# Fitting a minibinder to a PepSY domain-containing protein

The target, from Ferroacidibacillus organovorans: MQNTSRAKRTLLHMAASISAIAVLSATTALPSFAETERHVHFGREHHVTESSVQVPQESVNQAMQAARDAFNRVLAPFARITPEAAKASALKEVKGSQVQEITLHVMRQNLVYIALLTKPDARYMVIIDAGNGKILGMRQMHMKHHTKHF

The starting minibinder, 68 residues long: QDYFEIFLSDLQSGNPPFQKLRYALETGDRERFRELVDELSKNVDPEDREDFEDAAFDLFELYSSFNR

The two are predicted to dock like this:
Amino acid sequence: MQNTSRAKRTLLHMAASISAIAVLSATTALPSFAETERHVHFGREHHVTESSVQVPQESVNQAMQAARDAFNRVLAPFARITPEAAKASALKEVKGSQVQEITLHVMRQNLVYIALLTKPDARYMVIIDAGNGKILGMRQMHMKHHTKHF
Amino acid sequence: QDYFEIFLSDLQSGNPPFQKLRYALETGDRERFRELVDELSKNVDPEDREDFEDAAFDLFELYSSFNR
Repeated sequence: MQNTSRAKRTLLHMAASISAIAVLSATTALPSFAETERHVHFGREHHVTESSVQVPQESVNQAMQAARDAFNRVLAPFARITPEAAKASALKEVKGSQVQEITLHVMRQNLVYIALLTKPDARYMVIIDAGNGKILGMRQMHMKHHTKHF
Repeated sequence: QDYFEIFLSDLQSGNPPFQKLRYALETGDRERFRELVDELSKNVDPEDREDFEDAAFDLFELYSSFNR
């Protein structure tokens, strides 16, 4: 849990930082911006790393979950096989593995399942056709550079 | 902790920073994807940064291998 929570906080923190950059969505709605980037005259009233509006982590998590749910709700009806069938296809491809995660995904307009499979010393990504369960690809993931065990 | 799971989940969310990543993935723009990943990695704990970057490029290679 700690590692997952830390990774989520890291990505959310990046989202907040990139929100200042990704003002692009807000800039198209707010024409009176002074350029797309902050003026980096260092040393002015400080390098503020926080907004005056802080959002509870729970609310951020809820918003992210709602967006994921909406994405899946729109796309799931196009899938002709279930996640369970896709898992079975993946397990046949990578024998002796466990399905760690399976996600409905769109790759260049193609609806697929992407399965993350684990073995004791290896991890694999498998792409499964969401219409017929055919294995479209498989790749071994990079090995971890640092083992966080302490 | 698995940054790949988080990337896959968050690419579907439509959050603005991941919209840019998704576009670079779908167009196969490695240089743009690298730029976005490098910028994001600055907010990642140094001890996780290599794993973060590896997960990002595993995802890029997954997209690149599809439809080939």

The site combines strand residues of the target, including His105, Met107, Ile114, Met125 and Ile127, with loop residues such as Arg108 and His142 and parts of nearby helices. The binder meets it mainly through helices 1 and 4.

All structures and effects on binding described here come from a prediction model, and none from the laboratory. Each variant is built on the baseline, the best design so far, and compared with it.

## Helical contacts with target Ile114 and His105

The first variant combines Leu8 to Asn, Glu50 to Asn and Asn67 to Gln, and it is a poorer predicted binder. In the baseline, binder Leu8 rests on target Ile114 and binder Glu50 on target His145, while binder Asn67 only grazes target Arg108. The variant has no reliable modelled placement, so its contacts cannot be read. An amide may be a poor substitute for leucine against a hydrophobic side chain.

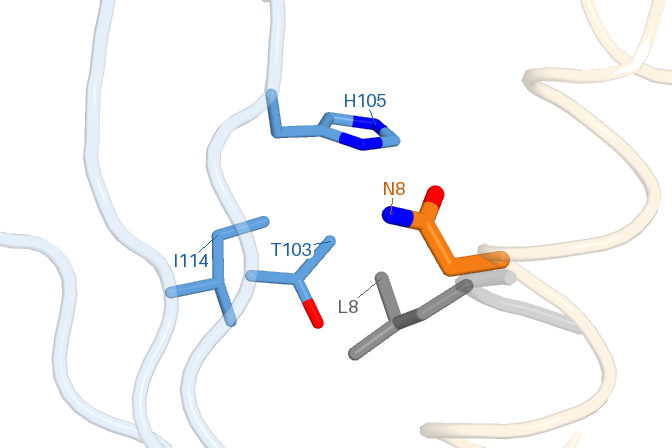
Leu8 to Asn on the earlier design's pose, with the old side chain gray, the new one orange and target Thr103, His105 and Ile114 blue. Here and below, any dashes link polar atoms that lie close in one sampled model; the text counts only contacts that most of the models share.

Leu11 to Pro, Pro17 to Ile, Leu40 to Asp and Asp58 to Pro are together disfavored by the calculation. The binder shifts, and although its Pro11 still meets target His105, positions 17 and 40 lose their hydrophobic packing on target Ile18. Binder Pro58 gives up the hydrogen bonds that aspartate makes with target His142. Proline also lacks a backbone NH, so it may strain helices 1 and 4.

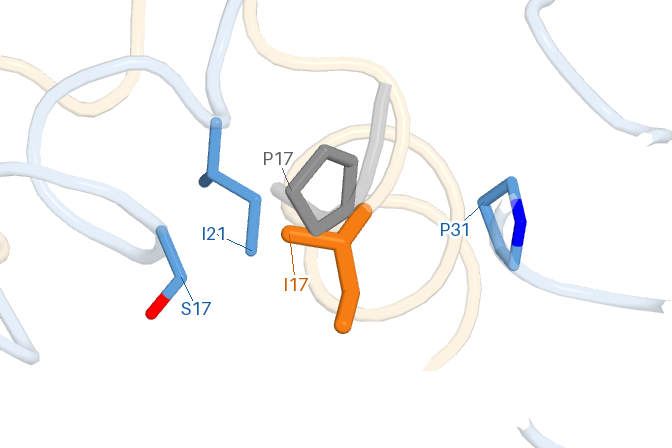
Pro17 to Ile near target Ser17, Ile21 and Pro31, with the old binder laid onto the new pose.

Pairing Leu8 to Gln with Asn67 to Ala gives a poorer predicted binder, with no dependable pose. Binder Asn67 has little contact to lose, so suspicion falls on the polar replacement facing target Ile114, though this pair cannot establish that.

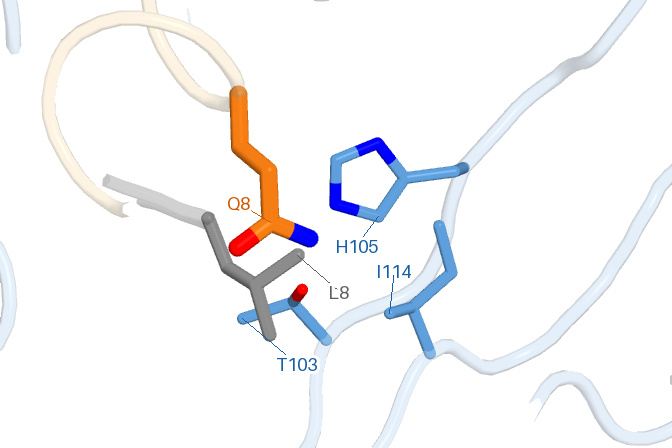
Leu8 to Gln beside target Thr103, His105 and Ile114.

The calculation disfavors Glu39 to Tyr with Tyr63 to Gln. Binder Glu39 has no lasting contact, whereas binder Tyr63 lies against target His105 and Met107 and hydrogen bonds to the histidine. The variant's position is uncertain, but glutamine plausibly cannot replace the ring's broad packing surface.

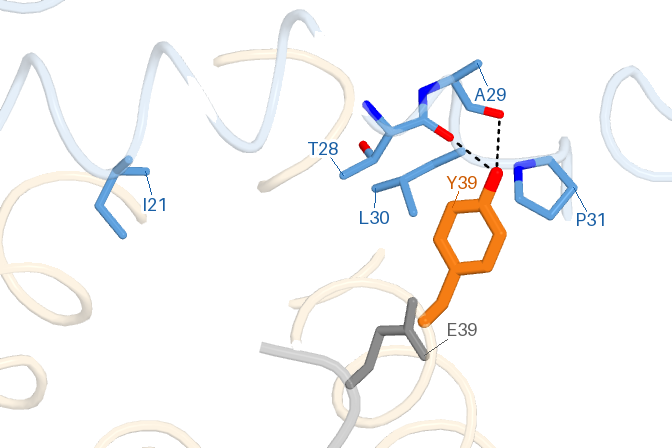
Glu39 to Tyr with target Ile21, Thr28, Ala29, Leu30 and Pro31.

## Around target Arg108

With Leu25 to Asp and Phe52 to Leu, the design is a poorer predicted binder. Binder Asp25 forms a salt bridge with target Arg108, which the leucine only brushes, but the smaller residue at binder position 52 no longer packs on target Met14. The salt bridge from binder Asp10 to target Arg68 also disappears. A new charge pair does not guarantee a net gain.

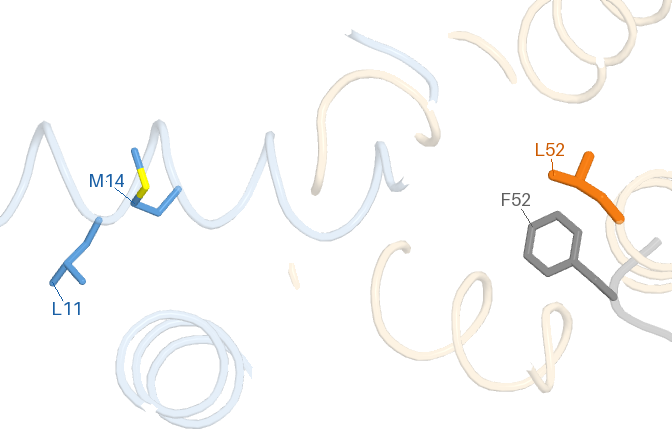
Phe52 to Leu beside target Leu11 and Met14.

Phe66 to Val with Asn67 to Pro is favored by the calculation and becomes the baseline. In the binder's C-terminal loop, Val66 lets go of target Leu136 but keeps the packing on target Met107, Asn110 and Ile127 and the backbone hydrogen bond to target Arg108. Binder Pro67 adds a backbone hydrogen bond to target Asn110, and binder Asp58 gains a salt bridge with target Arg139. Proline may steady the loop while valine supplies enough hydrophobic surface, but their contributions cannot be separated.

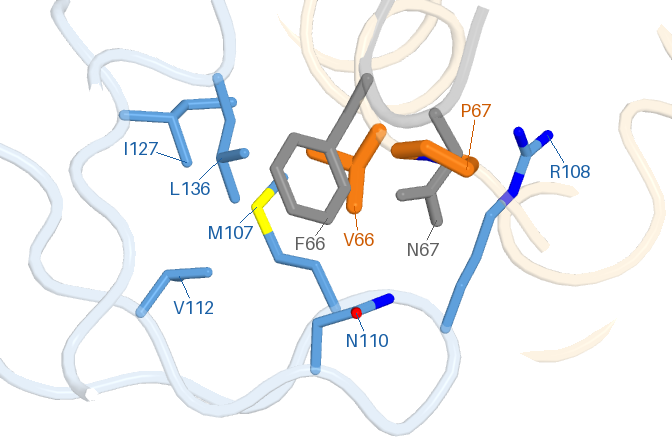
Phe66 to Val and Asn67 to Pro among target Met107, Arg108, Asn110 and Ile127.

A variant carrying Gln1 to Glu and Glu26 to Tyr is a poorer predicted binder. Binder position 1 loses its packing on target Thr4. Binder Tyr26 still rests on target Arg108 and bonds to it through its own backbone, but lacks glutamate's hydrogen bond to the arginine's backbone. Removing a negative charge beside arginine may also cost something.

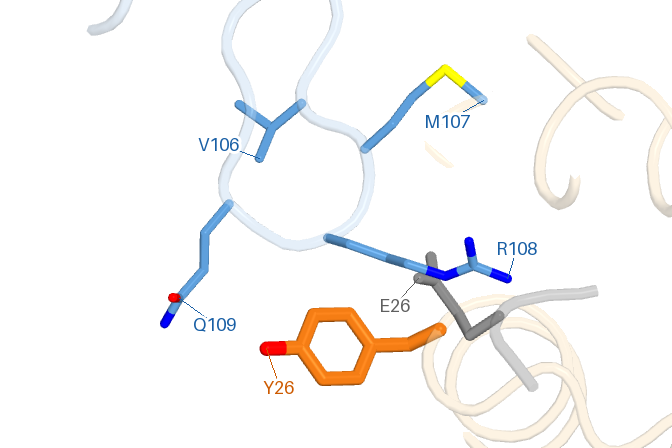
Glu26 to Tyr next to target Val106, Met107, Arg108 and Gln109.

## Helix 4 and the target stretch from Arg139 to His145

Leu25 to Asp, Glu39 to Asp and Asp58 to Leu are strongly disfavored, and the model finds no convincing placement. In the baseline, binder Leu25 makes a backbone hydrogen bond to target Arg108, and binder Glu39 makes no stable contact. Binder Asp58 pairs with target Arg139 and hydrogen bonds to both the backbone and side chain of target His142. A leucine side chain can do neither, making this replacement the likeliest cause.

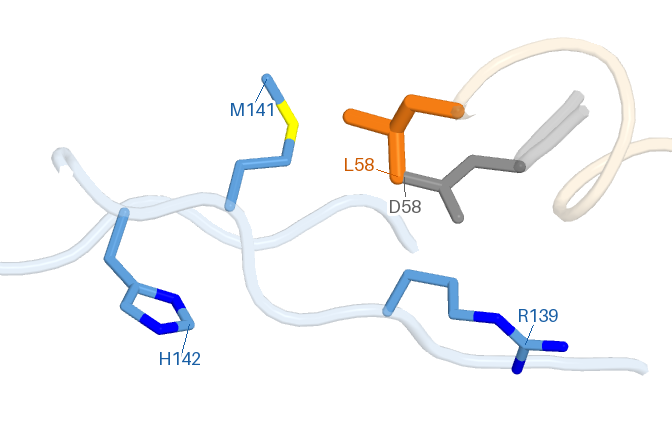
Asp58 to Leu facing target Arg139, Met141 and His142.

Combining Gln12 to Ala with Asp54 to Leu yields a poorer predicted binder. The pose shifts, and binder Ala12 loses glutamine's packing on target Phe71 and its hydrogen bond to the backbone of target Leu104. Binder Leu54 still touches target His142 but cannot keep the hydrogen bond to target His145. Both positions give up a polar partner, and either loss could matter.

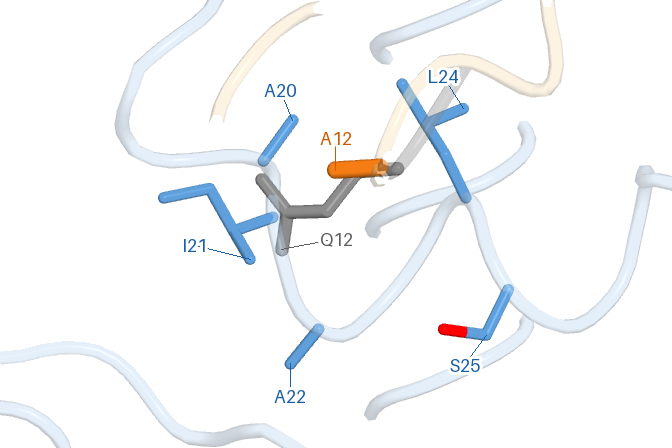
Gln12 to Ala, with the old binder laid onto the new pose and target Ala20, Ile21, Ala22, Leu24 and Ser25 drawn.

Glu47 to Gln, Glu61 to Gln and Ser65 to Asp leave predicted binding about level, so the baseline stays. In a shifted pose, binder Asp65 forms a salt bridge with target Arg139, and binder Gln61 adds a backbone hydrogen bond to the same residue. Binder Gln47, now neutral, loses the salt bridge with target Arg6. The gains and losses may simply cancel.

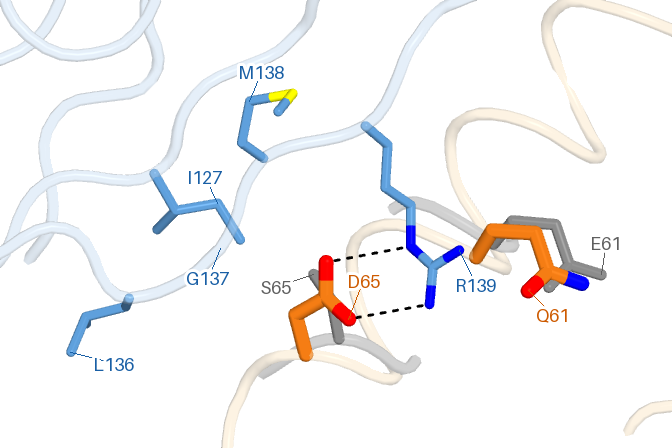
Ser65 to Asp and Glu61 to Gln along target Ile127 and Leu136 through Arg139.

The calculation disfavors the combination of Arg22 to Tyr, Glu47 to Arg, Asp48 to Gln and Leu62 to Phe. Binder Tyr22 finds no steady partner. Binder Phe62 extends the leucine's packing on target Met125 and Ile127 to target Met107, Met138 and Arg139. However, binder positions 47 and 48 both lose salt bridges with target Arg6, and in the shifted pose binder Asp54 slips off target His142. The larger ring may fail to offset these losses, or may itself displace the helix.

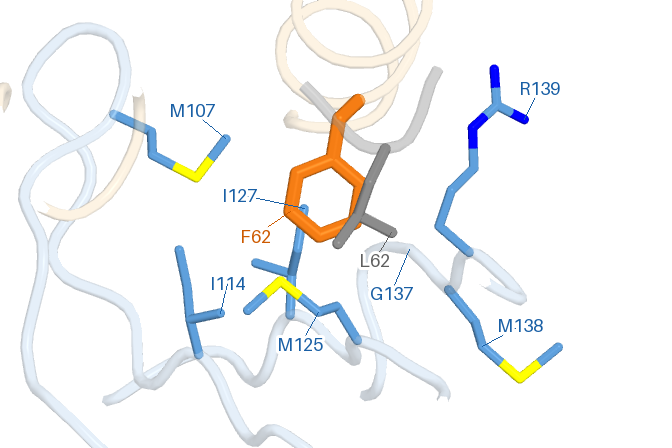
Leu62 to Phe among target Met107, Met125, Ile127, Met138 and Arg139.

Leu8 to Phe, Glu50 to Asp, Asp58 to Asn and Tyr63 to Leu produce a much poorer predicted binder, without a trustworthy pose. Binder position 8 becomes bulkier against target His105 and Ile114, and position 50 becomes shorter beside target His145. Binder Asn58 lacks the charge to pair with target Arg139, and binder Leu63 offers no ring to target Met107. Even conservative-looking replacements may add up when all fall on contact positions.

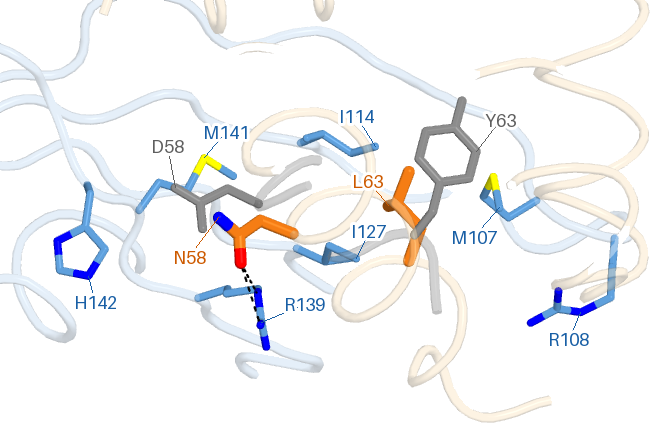
Asp58 to Asn and Tyr63 to Leu with target Met107, Arg108, Arg139 and His142.

## Helix 1 and the target's strands

Leu8 to Ser with Asp48 to Gly is disfavored. The binder moves, and its small Ser8 only skims target His105, where leucine packs on both that residue and target Ile114. Binder Gly48 loses the salt bridge to target Arg6, as does neighboring binder Glu47. Lost packing and lost charge pairing are both plausible causes.

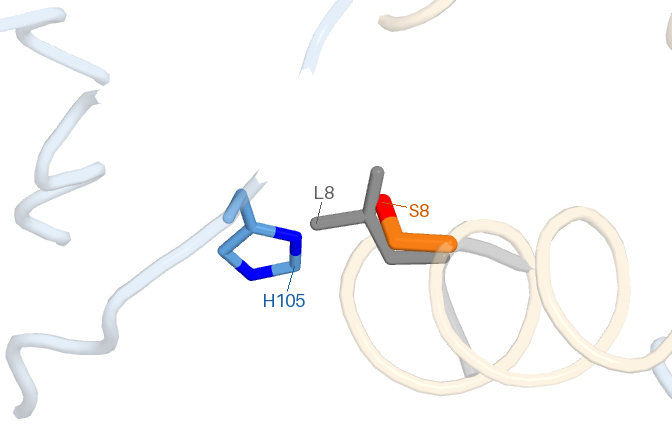
Leu8 to Ser near target His105, with the old binder laid onto the new pose.

Far poorer predicted binding follows Leu8 to Asp with Tyr63 to Arg. No pose is well supported, so the explanation rests on the baseline. Binder Asp8 would bring a charge against hydrophobic target Ile114, while binder Arg63 would remove the ring from target Met107 and put a positive charge near target Arg108.

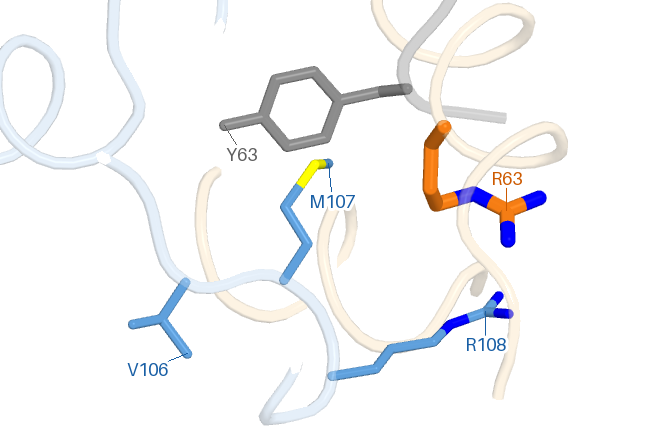
Tyr63 to Arg beside target Val106, Met107 and Arg108.

Glu5 to Phe, Gln12 to Glu, Asn15 to Leu and Asp45 to Pro make a better predicted binder, and all are carried forward. Binder Glu5 sits near the like charge of target Glu101. Phenylalanine removes that repulsion and, in a shifted pose, packs on target Glu101, Ile114, Leu116 and Met125, while binder Leu8 leaves Ile114. Binder Glu12 trades contacts with target Phe71 and Leu104 for packing and a hydrogen bond on target His105. Binder Leu15 and Pro45 have no persistent contacts. Covering the hydrophobic patch is an appealing explanation, though no variant tests Phe5 alone.

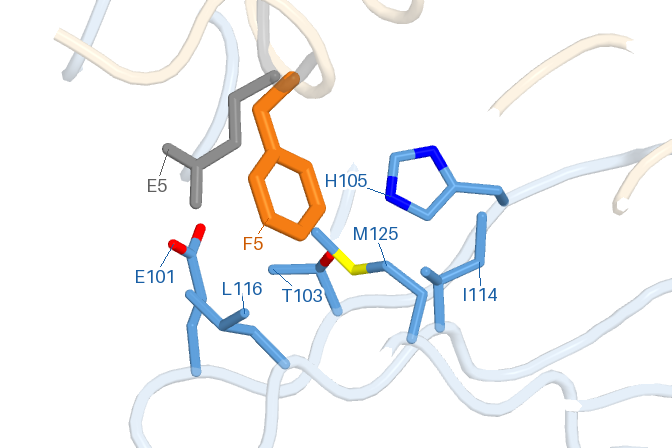
Glu5 to Phe with target Glu101, Ile114, Leu116 and Met125, the old binder laid onto the new pose.

The calculation favors Ser9 to Asn, Asn43 to Ser and Ser64 to Gln, and this variant becomes the baseline. As the pose adjusts, binder Asn9 hydrogen bonds to target Arg68 and binder Gln64 to target Arg108, partners that the serines scarcely reach in the preceding baseline. The longer amide side chains probably bridge those gaps. Binder Ser43 has no steady contact, so the contacts suggest no role for it.

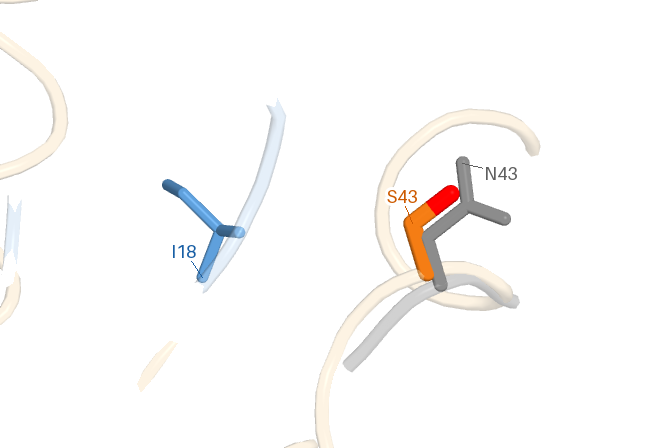
Asn43 to Ser with target Ile18, the old binder laid onto the new pose.

## The assembled interface

The best design overall is that last baseline: QDYFFIFLNDLESGLPPFQKLRYALETGDRERFRELVDELSKSVPPEDREDFEDAAFDLFELYQSVPR

It is a far better predicted binder than the starting design, and its interface is modelled with confidence. It carries Phe5, Asn9, Glu12, Leu15, Ser43, Pro45, Gln64, Val66 and Pro67.

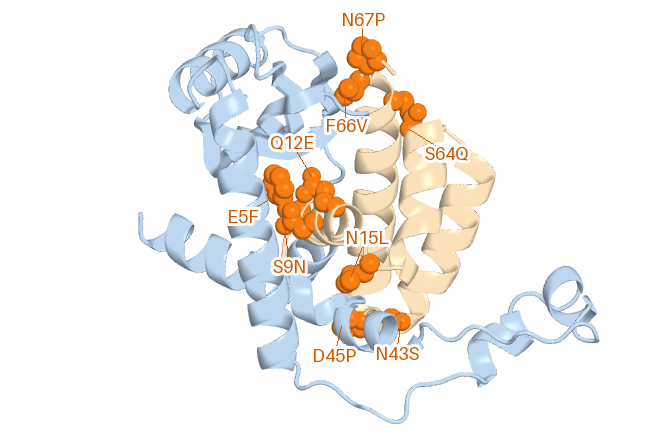
The whole final complex, with the target pale blue, the binder pale orange and side chains that differ from the start as orange spheres.

## What this target wants from a binder

The predictions favor hydrophobic side chains over the target's strands. Binder Phe4, Phe5 and Leu62 cover the patch around target Met125, binder Leu8 rests on target His105, and binder Tyr63 and Val66 pack on target Met107. Binder Pro67 suits the adjoining loop, where its backbone bonds to target Asn110.

Around this core, they favor acids and amides that reach the target's arginines and histidines. Binder Asp58 engages target Arg139 and His142, binder Asp54 bonds to target His145, and binder Glu12 to target His105. Binder Asn9 and Gln64 reach target Arg68 and Arg108.

The calculation disfavors every variant that replaces binder Leu8, Asp58 or Tyr63, and the one that puts prolines inside helices 1 and 4. Since these replacements always come with others, they are inferred risks. Extra packing or a new salt bridge is also best avoided if it comes at the expense of established contacts.